The target was a bacterial protein containing a NUDIX domain. Its binding site spanned several strands and loops, combining exposed aromatic side chains with lysines and glutamates.

Target sequence: MKKLSAGIVLYRMDDPAPVSGSPLRVLLVHPGGPFWAKKDLGAWSIPKGEYAPDQDARAAALRELGEETGLALADADLIPLGEVTQSGGKIVTAWAAEHDFDVDTLVSNTFELAWPKGTPPRTFPEVDRAQWFEPGEARRKVVTAQAAFIDRLIARLRASGHDITDPVVPDTTG

The binder was a nanobody, numbered here sequentially rather than by an antibody scheme.

Starting sequence: QVQLVESGGGLVQAGGSLRLSCAASGSISSFPIAGWYRQAPGKQRELVAAINSFDLLFYADSVKGRFTLSRDNAKNTVYLQMNSLKPEDTAVYYCNVFSGGQYWGQGTQVTVSS

The two are predicted to dock like this:
Amino acid sequence: MKKLSAGIVLYRMDDPAPVSGSPLRVLLVHPGGPFWAKKDLGAWSIPKGEYAPDQDARAAALRELGEETGLALADADLIPLGEVTQSGGKIVTAWAAEHDFDVDTLVSNTFELAWPKGTPPRTFPEVDRAQWFEPGEARRKVVTAQAAFIDRLIARLRASGHDITDPVVPDTTG
Amino acid sequence: QVQLVESGGGLVQAGGSLRLSCAASGSISSFPIAGWYRQAPGKQRELVAAINSFDLLFYADSVKGRFTLSRDNAKNTVYLQMNSLKPEDTAVYYCNVFSGGQYWGQGTQVTVSS
């Protein structure tokens, strides 16, 4: 049985749009703890969590957003983004939601770890920061397989009438 | 309350392999961190390997490249695959999770003969 995870690509459209690049911003979260705090490229993730096969993936995605960031979406239009498979075989299913979030209000669960060996326990956040990224940087920051969600989001937003310039997902209106 | 049960320890010759299992009564994927510690006689307990909720891994330098931590969420089980075992890997191995506090298994003995 494959590992199942569900998550939200939270996005917003900056206004005014930047002179170059995309107005699209996506929210990524970063792992806390002494081993992962300095990891950067490929270490960020959409807010996501594992769920049991008998649970609803969409509901799990919304629940995990709240648990990892403190943001609660009570009633949101979600754009299905399908699945990716991460290295090691975990399947991640994602939806996109348009919603602003003040990254300075991040709320996260914590854990304790006694490391280095012989030191008193210290408390670390599960998620140590959240940040908005334009699509190019988001692709470099996020777990490699999850970059496809950014591409799919752009395609879906263009299909619904948004004017988004992106060099990786070319606009084929010509 | 979380209950942890380890298995898979035993006696093995140097260069051999063992696979430790840790079955949990709760969902391990819902914990911020899970992993394995070990304690050799007369030494402090040390972290061997850990996995966080982002599925990022940590391995102690002494085991990196030889040990592999994995999870099976359907079985609520965390595994430690130990290859190329050395006599200095001899220890009691403890499964550990954090969920509002530290939870420990009873330990499983691993003995590596030269």

Every structure and binding outcome below was computed, not measured. Each variant was compared with the parent sequence, meaning the best design up to that point.

S53L+D55K+L56W altered CDR2, where Ser53 hydrogen-bonded to target Glu126, Asp55 formed a salt bridge with target Lys90, and Leu56 rested on target Pro31 and Trp36. This variant was predicted to be a far weaker binder than the parent sequence. No reliable pose emerged. Lost hydrogen bonding, reversed charge and added bulk could each have contributed.

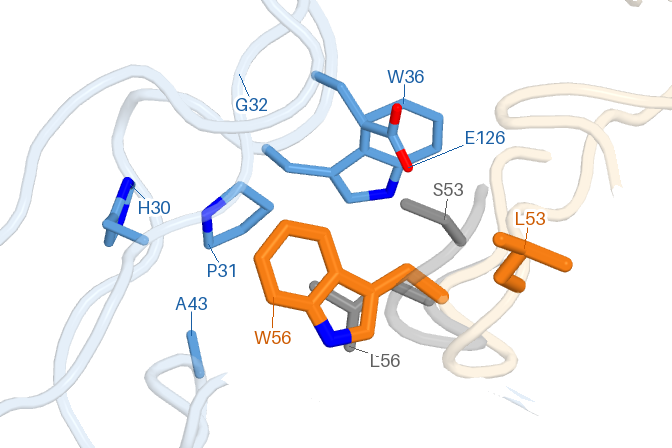
L56W and S53L laid onto the parent pose near target Pro31, Trp36 and Glu126, with old side chains gray, new ones orange and target residues blue. Each close-up shows one of several predicted models, with close polar atoms joined by dashes; the description keeps to bonds found in a majority of the models.

P32W+S53K+L57M changed Ser53 along with CDR1's Pro32, which lay against target Phe111 and Glu126, and CDR2's Leu57, whose backbone hydrogen-bonded to target Trp36. These replacements compromised predicted affinity. Trp32 added contact with target Pro31 and Lys53 paired with target Glu64 and Glu68, but the binder shifted and Met57 only grazed Trp36. The new contacts apparently did not repay those lost.

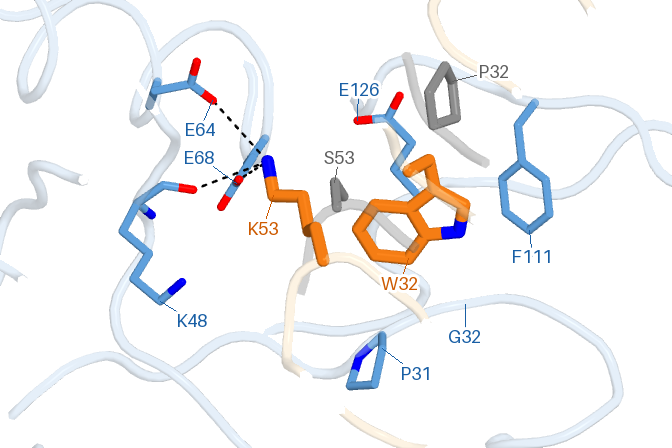
S53K and P32W near target Pro31, Glu64, Glu68 and Phe111.

N52S shortened a CDR2 residue that packed against target Trp36. Modelled binding was much lower, and the complex could not be placed with confidence. Because this replacement came alone, it showed that Asn52 mattered, perhaps through an exact fit against the tryptophan or by shaping CDR2.

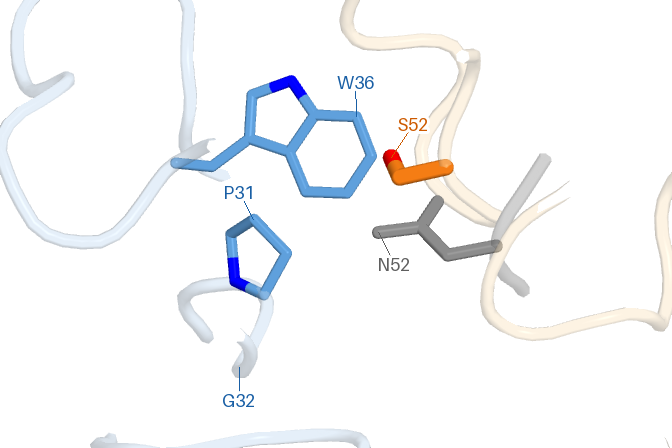
N52S beside target Pro31, Gly32 and Trp36.

P32A+F58Y+F98I changed Pro32, CDR2's Phe58, which touched target Phe35, and CDR3's Phe98, which touched target Phe111 and Glu112. Carrying these, the binder was expected to bind about as well as the parent sequence, which was retained. Tyr58 added target Trp36 and Ile98 traded Glu112 for target Leu113, while Ala32 and Ser53 lost touch with target Glu126. Gains and losses may have cancelled.

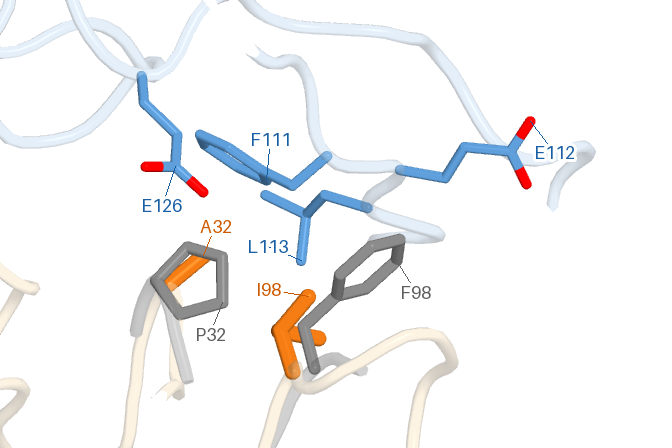
F98I and P32A near target Phe111, Leu113 and Glu126, with the old binder laid onto the new pose.

S53T+L56Y+L57G replaced the binder's Ser53, at target Glu126, and the two leucines beside target Trp36. The variant was a far weaker binder in the prediction, with no dependable pose. Tyrosine may have crowded Trp36, or glycine may have loosened the backbone that bonded to it.

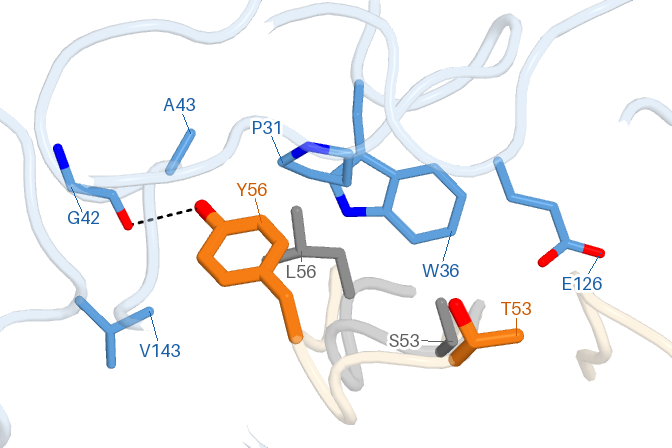
L56Y and S53T near target Pro31, Trp36 and Glu126.

P32A alone removed the proline ring lying against target Phe111 and Glu126. The replacement boosted predicted affinity, and the variant became the parent sequence. Ala32 kept the same partners, so contacts did not explain the gain. A smaller residue or freer backbone may have let CDR1 settle more comfortably.

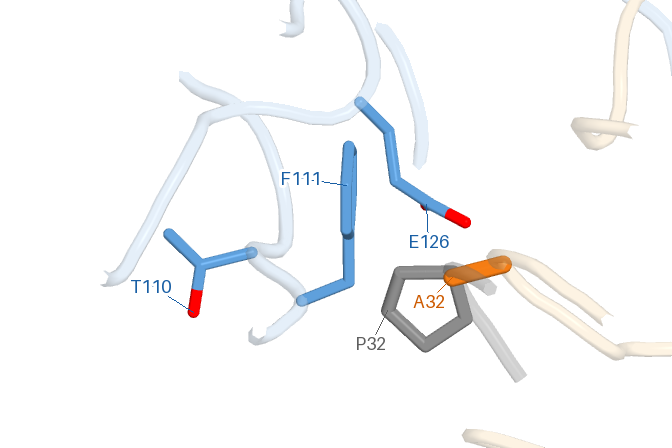
P32A beside target Thr110, Phe111 and Glu126.

A32L+S53A+F54W changed that alanine, Ser53, which now only brushed target Lys48 and Glu126, and CDR2's Phe54, nestled among target Val29, His30, Pro31, Ser45 and Val127. Computed binding was lower. Leu32 kept its partners, but Trp54 left Val127 for target Ala43 and Trp44, the pose moved, and binder Asp55 lost its salt bridge to target Lys90. The larger side chains may have displaced the binder.

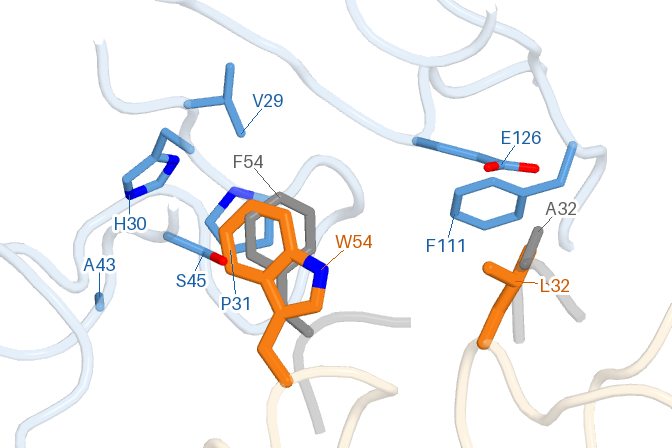
F54W and A32L near target Val29, Pro31, Ala43 and Phe111.

F98Y added a hydroxyl to the CDR3 ring touching target Phe111 and Glu112. With it, the binder was probably no different in predicted strength, and the parent sequence stayed. Tyr98 also reached target Thr110, a contact that seemed to add little.

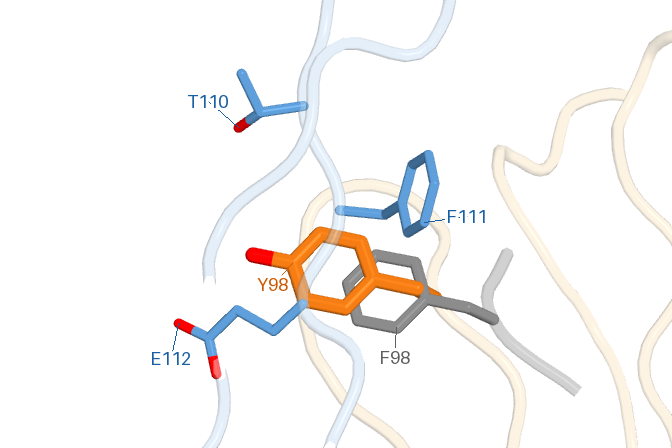
F98Y beside target Thr110, Phe111 and Glu112.

S53R+F58Y+G100K replaced the loosely engaged Ser53, Phe58 against target Phe35 and Trp115, and CDR3's Gly100, which had no steady partner. This variant was modelled as a stronger binder and became the parent sequence. Arg53 formed salt bridges with target Glu64, Glu68 and Glu126, Tyr58 hydrogen-bonded to Trp115, and Lys100 stayed free. A long cation plausibly suited the acidic patch, although no replacement was isolated.

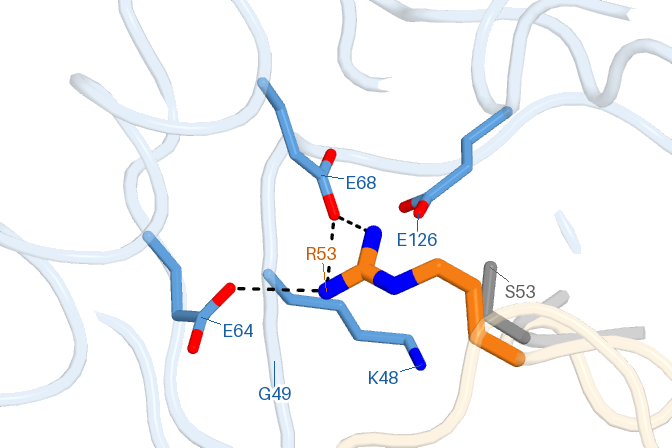
S53R among target Lys48, Glu64, Glu68 and Glu126.

D55R reversed the charge of a binder residue that paired with target Lys3 and Lys90 while lying near target Glu50. It reduced predicted affinity. Both salt bridges vanished and Arg55 sat close to the like-charged Lys3, suggesting that the lysines mattered more here than the glutamate.

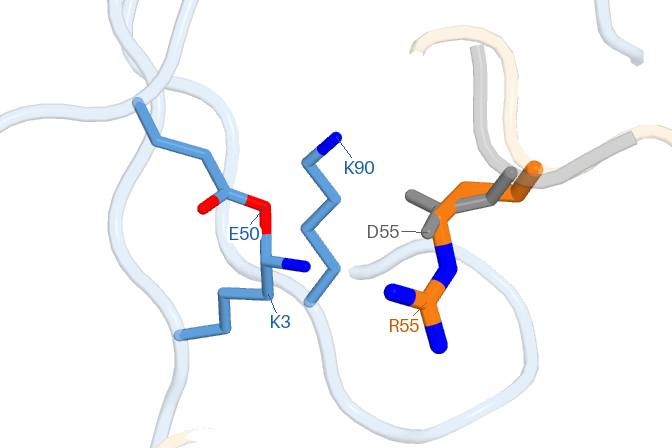
D55R near target Lys3, Glu50 and Lys90.

S29A+L57V+Y58R changed CDR1's Ser29, which skimmed target Glu50, Leu57 at target Trp36, and Tyr58 at target Phe35 and Trp115. Predicted binding was lower. Ala29 remained peripheral, Val57 lost the backbone hydrogen bond, and Arg58 left Trp115 for Trp36 and the backbone of Phe35 as the binder shifted. The original residues at 57 and 58 may have held this aromatic surface in better register.

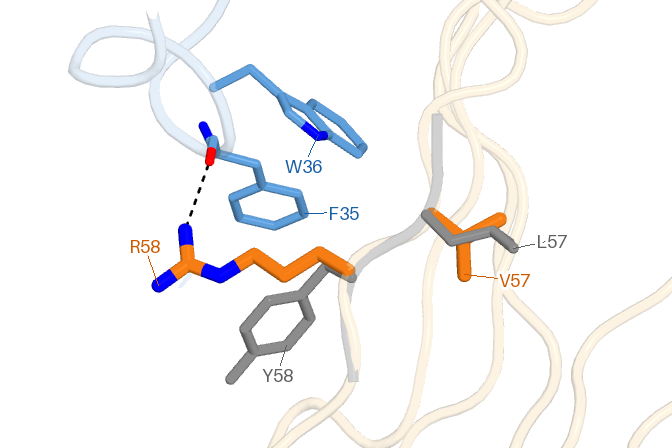
Y58R and L57V near target Phe35 and Trp36, with the old binder laid onto the new pose.

I33L moved the branch point of a CDR1 side chain touching target Trp36 and Phe111. Carrying it, the binder was expected to match the parent sequence, which was kept. Leu33 touched both rings, although binder Tyr37 lost contact with target Ala114 and binder Tyr58 traded its hydrogen bond to target Trp115 for packing. Either aliphatic shape seemed adequate.

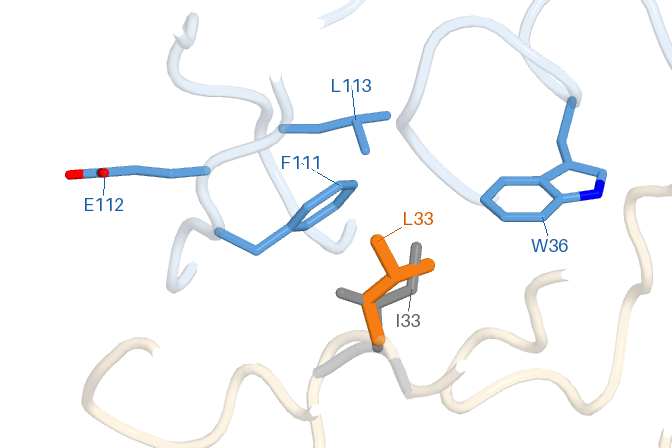
I33L near target Trp36, Phe111 and Leu113.

I33W+L56N+Q102R replaced that isoleucine, Leu56 on target Pro31 and Trp36, and CDR3's Gln102, in faint contact with target Glu112. The variant was computed to be a much weaker binder and yielded no trustworthy pose. A bulky ring at 33 and a polar group at 56 could both have disturbed the packing around Trp36.

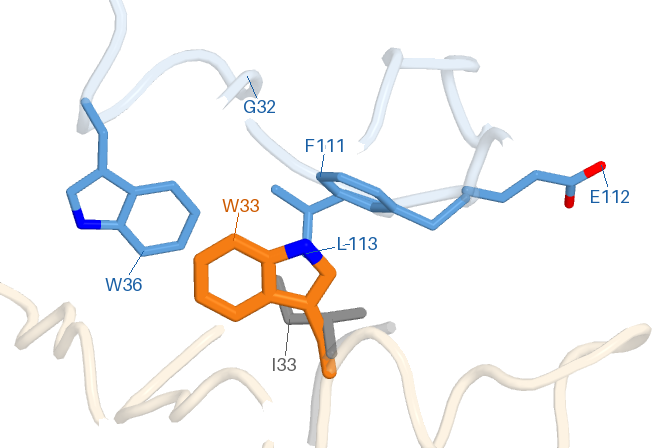
I33W laid onto the parent pose near target Trp36, Phe111 and Leu113.

F54Y+L56Y+Y58R changed the CDR2 residues resting, respectively, in the hollow by target Val29 and Val127, on target Pro31 and Trp36, and against target Phe35 and Trp115. The combination severely compromised predicted affinity, leaving the pose uncertain. Arg58 had allowed a pose earlier, so suspicion fell more on a buried hydroxyl at 54 or a poor fit at 56.

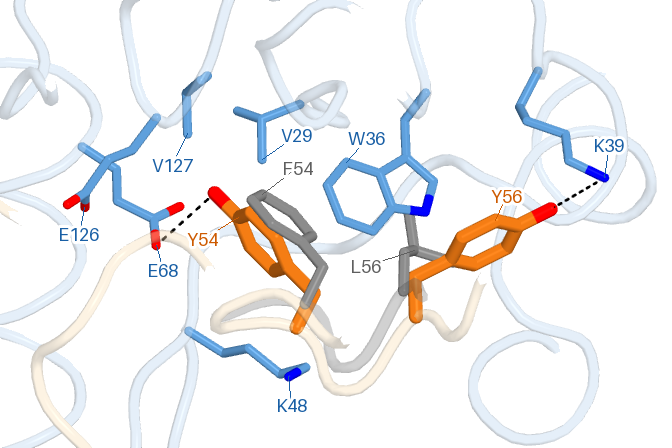
F54Y and L56Y near target Val29, Trp36 and Val127.

R53K+F98R+G101E replaced Arg53 among the target's glutamates, Phe98 at target Phe111 and Glu112, and CDR3's Gly101, which had no lasting contact. Modelled binding was higher, and this variant became the parent sequence. Lys53 kept only the salt bridge to target Glu126, Arg98 hydrogen-bonded to the backbone of Glu112 and lay against target Leu113, and Glu101 found no steady partner. Binder Asp55 also gained a salt bridge to target Lys48. The new polar contacts may have outweighed those lost, but the credit could not be divided.

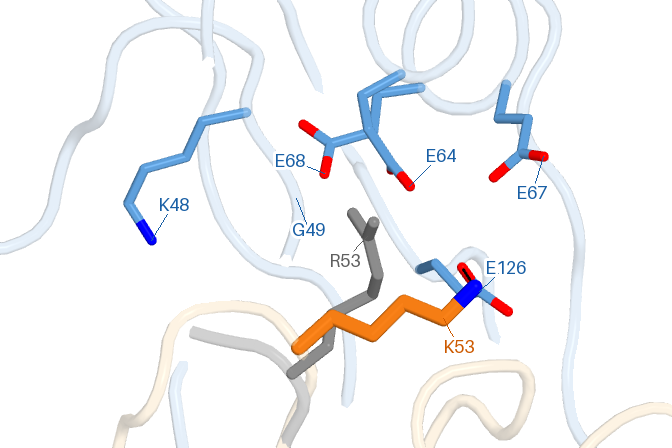
R53K near target Lys48, Glu64, Glu68 and Glu126.

N52W+F54T+S99T changed Asn52 on target Trp36, Phe54 in its hollow, and CDR3's Ser99, joined backbone to backbone with target Glu112. Carrying these, the binder was predicted to be far weaker, and no convincing complex formed. Losing Asn52 might have sufficed, and threonine would probably have left the hollow underfilled.

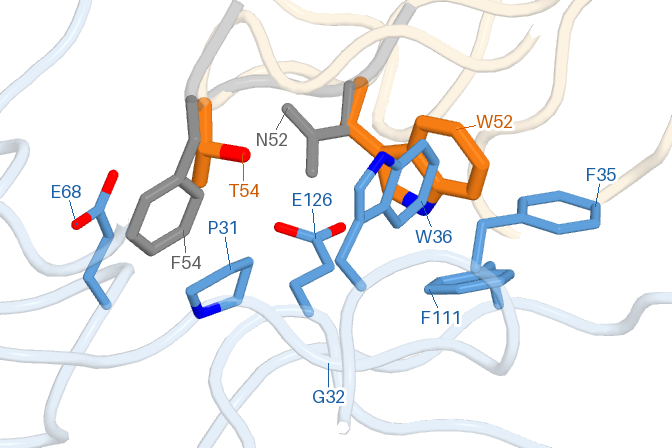
F54T and N52W laid onto the parent pose near target Pro31, Phe35 and Trp36.

I33L+N52D+S99D altered Ile33 and Asn52, both touching target Trp36, and Ser99 at target Glu112. This variant was modelled as a far weaker binder, without a credible pose. Since I33L alone had been tolerated, the likelier causes were the loss of Asn52 or a new negative charge near Glu112.

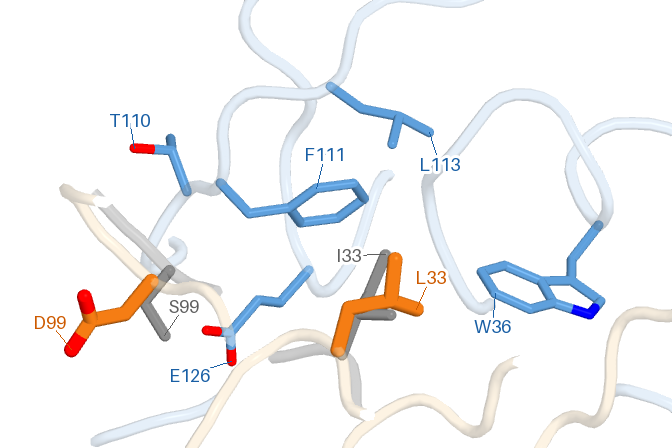
S99D and I33L laid onto the parent pose near target Trp36, Phe111 and Leu113.

The best design overall carried P32A+S53K+F58Y+F98R+G100K+G101E. It had a confidently modelled interface and was predicted to bind far better than the starting nanobody.

Final sequence: QVQLVESGGGLVQAGGSLRLSCAASGSISSFAIAGWYRQAPGKQRELVAAINKFDLLYYADSVKGRFTLSRDNAKNTVYLQMNSLKPEDTAVYYCNVRSKEQYWGQGTQVTVSS

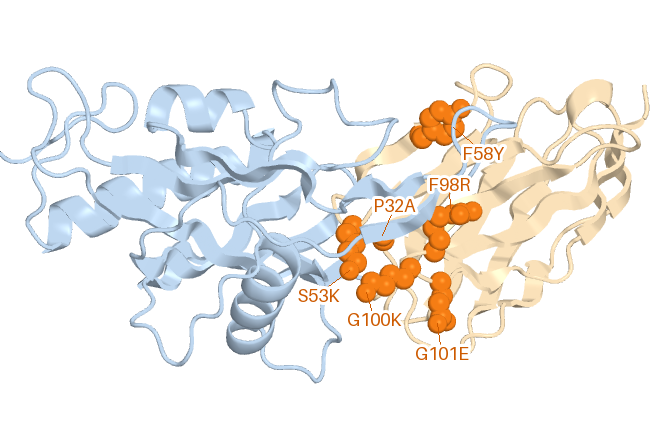
The whole final complex, with the target pale blue, the binder pale orange and side chains that differ from the start as orange spheres.

The predictions favored a preserved, largely hydrophobic core built on CDR2. Binder Phe54 filled the hollow around target Val29, Pro31 and Val127, while Asn52, Leu56, the Leu57 backbone and isoleucine or leucine at 33 surrounded target Trp36. An aromatic residue at 58 and framework Leu47 covered target Phe35 and Trp115, and a small alanine at 32 suited target Phe111.

Around that core, they favored complementary charges: aspartate at binder position 55 for the target's lysines, and lysine or arginine at 53 for target Glu126, though those cations improved predictions only alongside other replacements. Position 98 accepted varied side chains, with Arg98 and Ser99 bonding to the backbone of target Glu112 in the best design.

The clearest things to avoid were replacing Asn52 and placing a positive charge at 55, each unfavorable even alone. Bulk at 32 and replacements at 54, 56 or 57 also appeared only in variants predicted to be weaker, although always in combination, so the predictions favored leaving that close packing intact.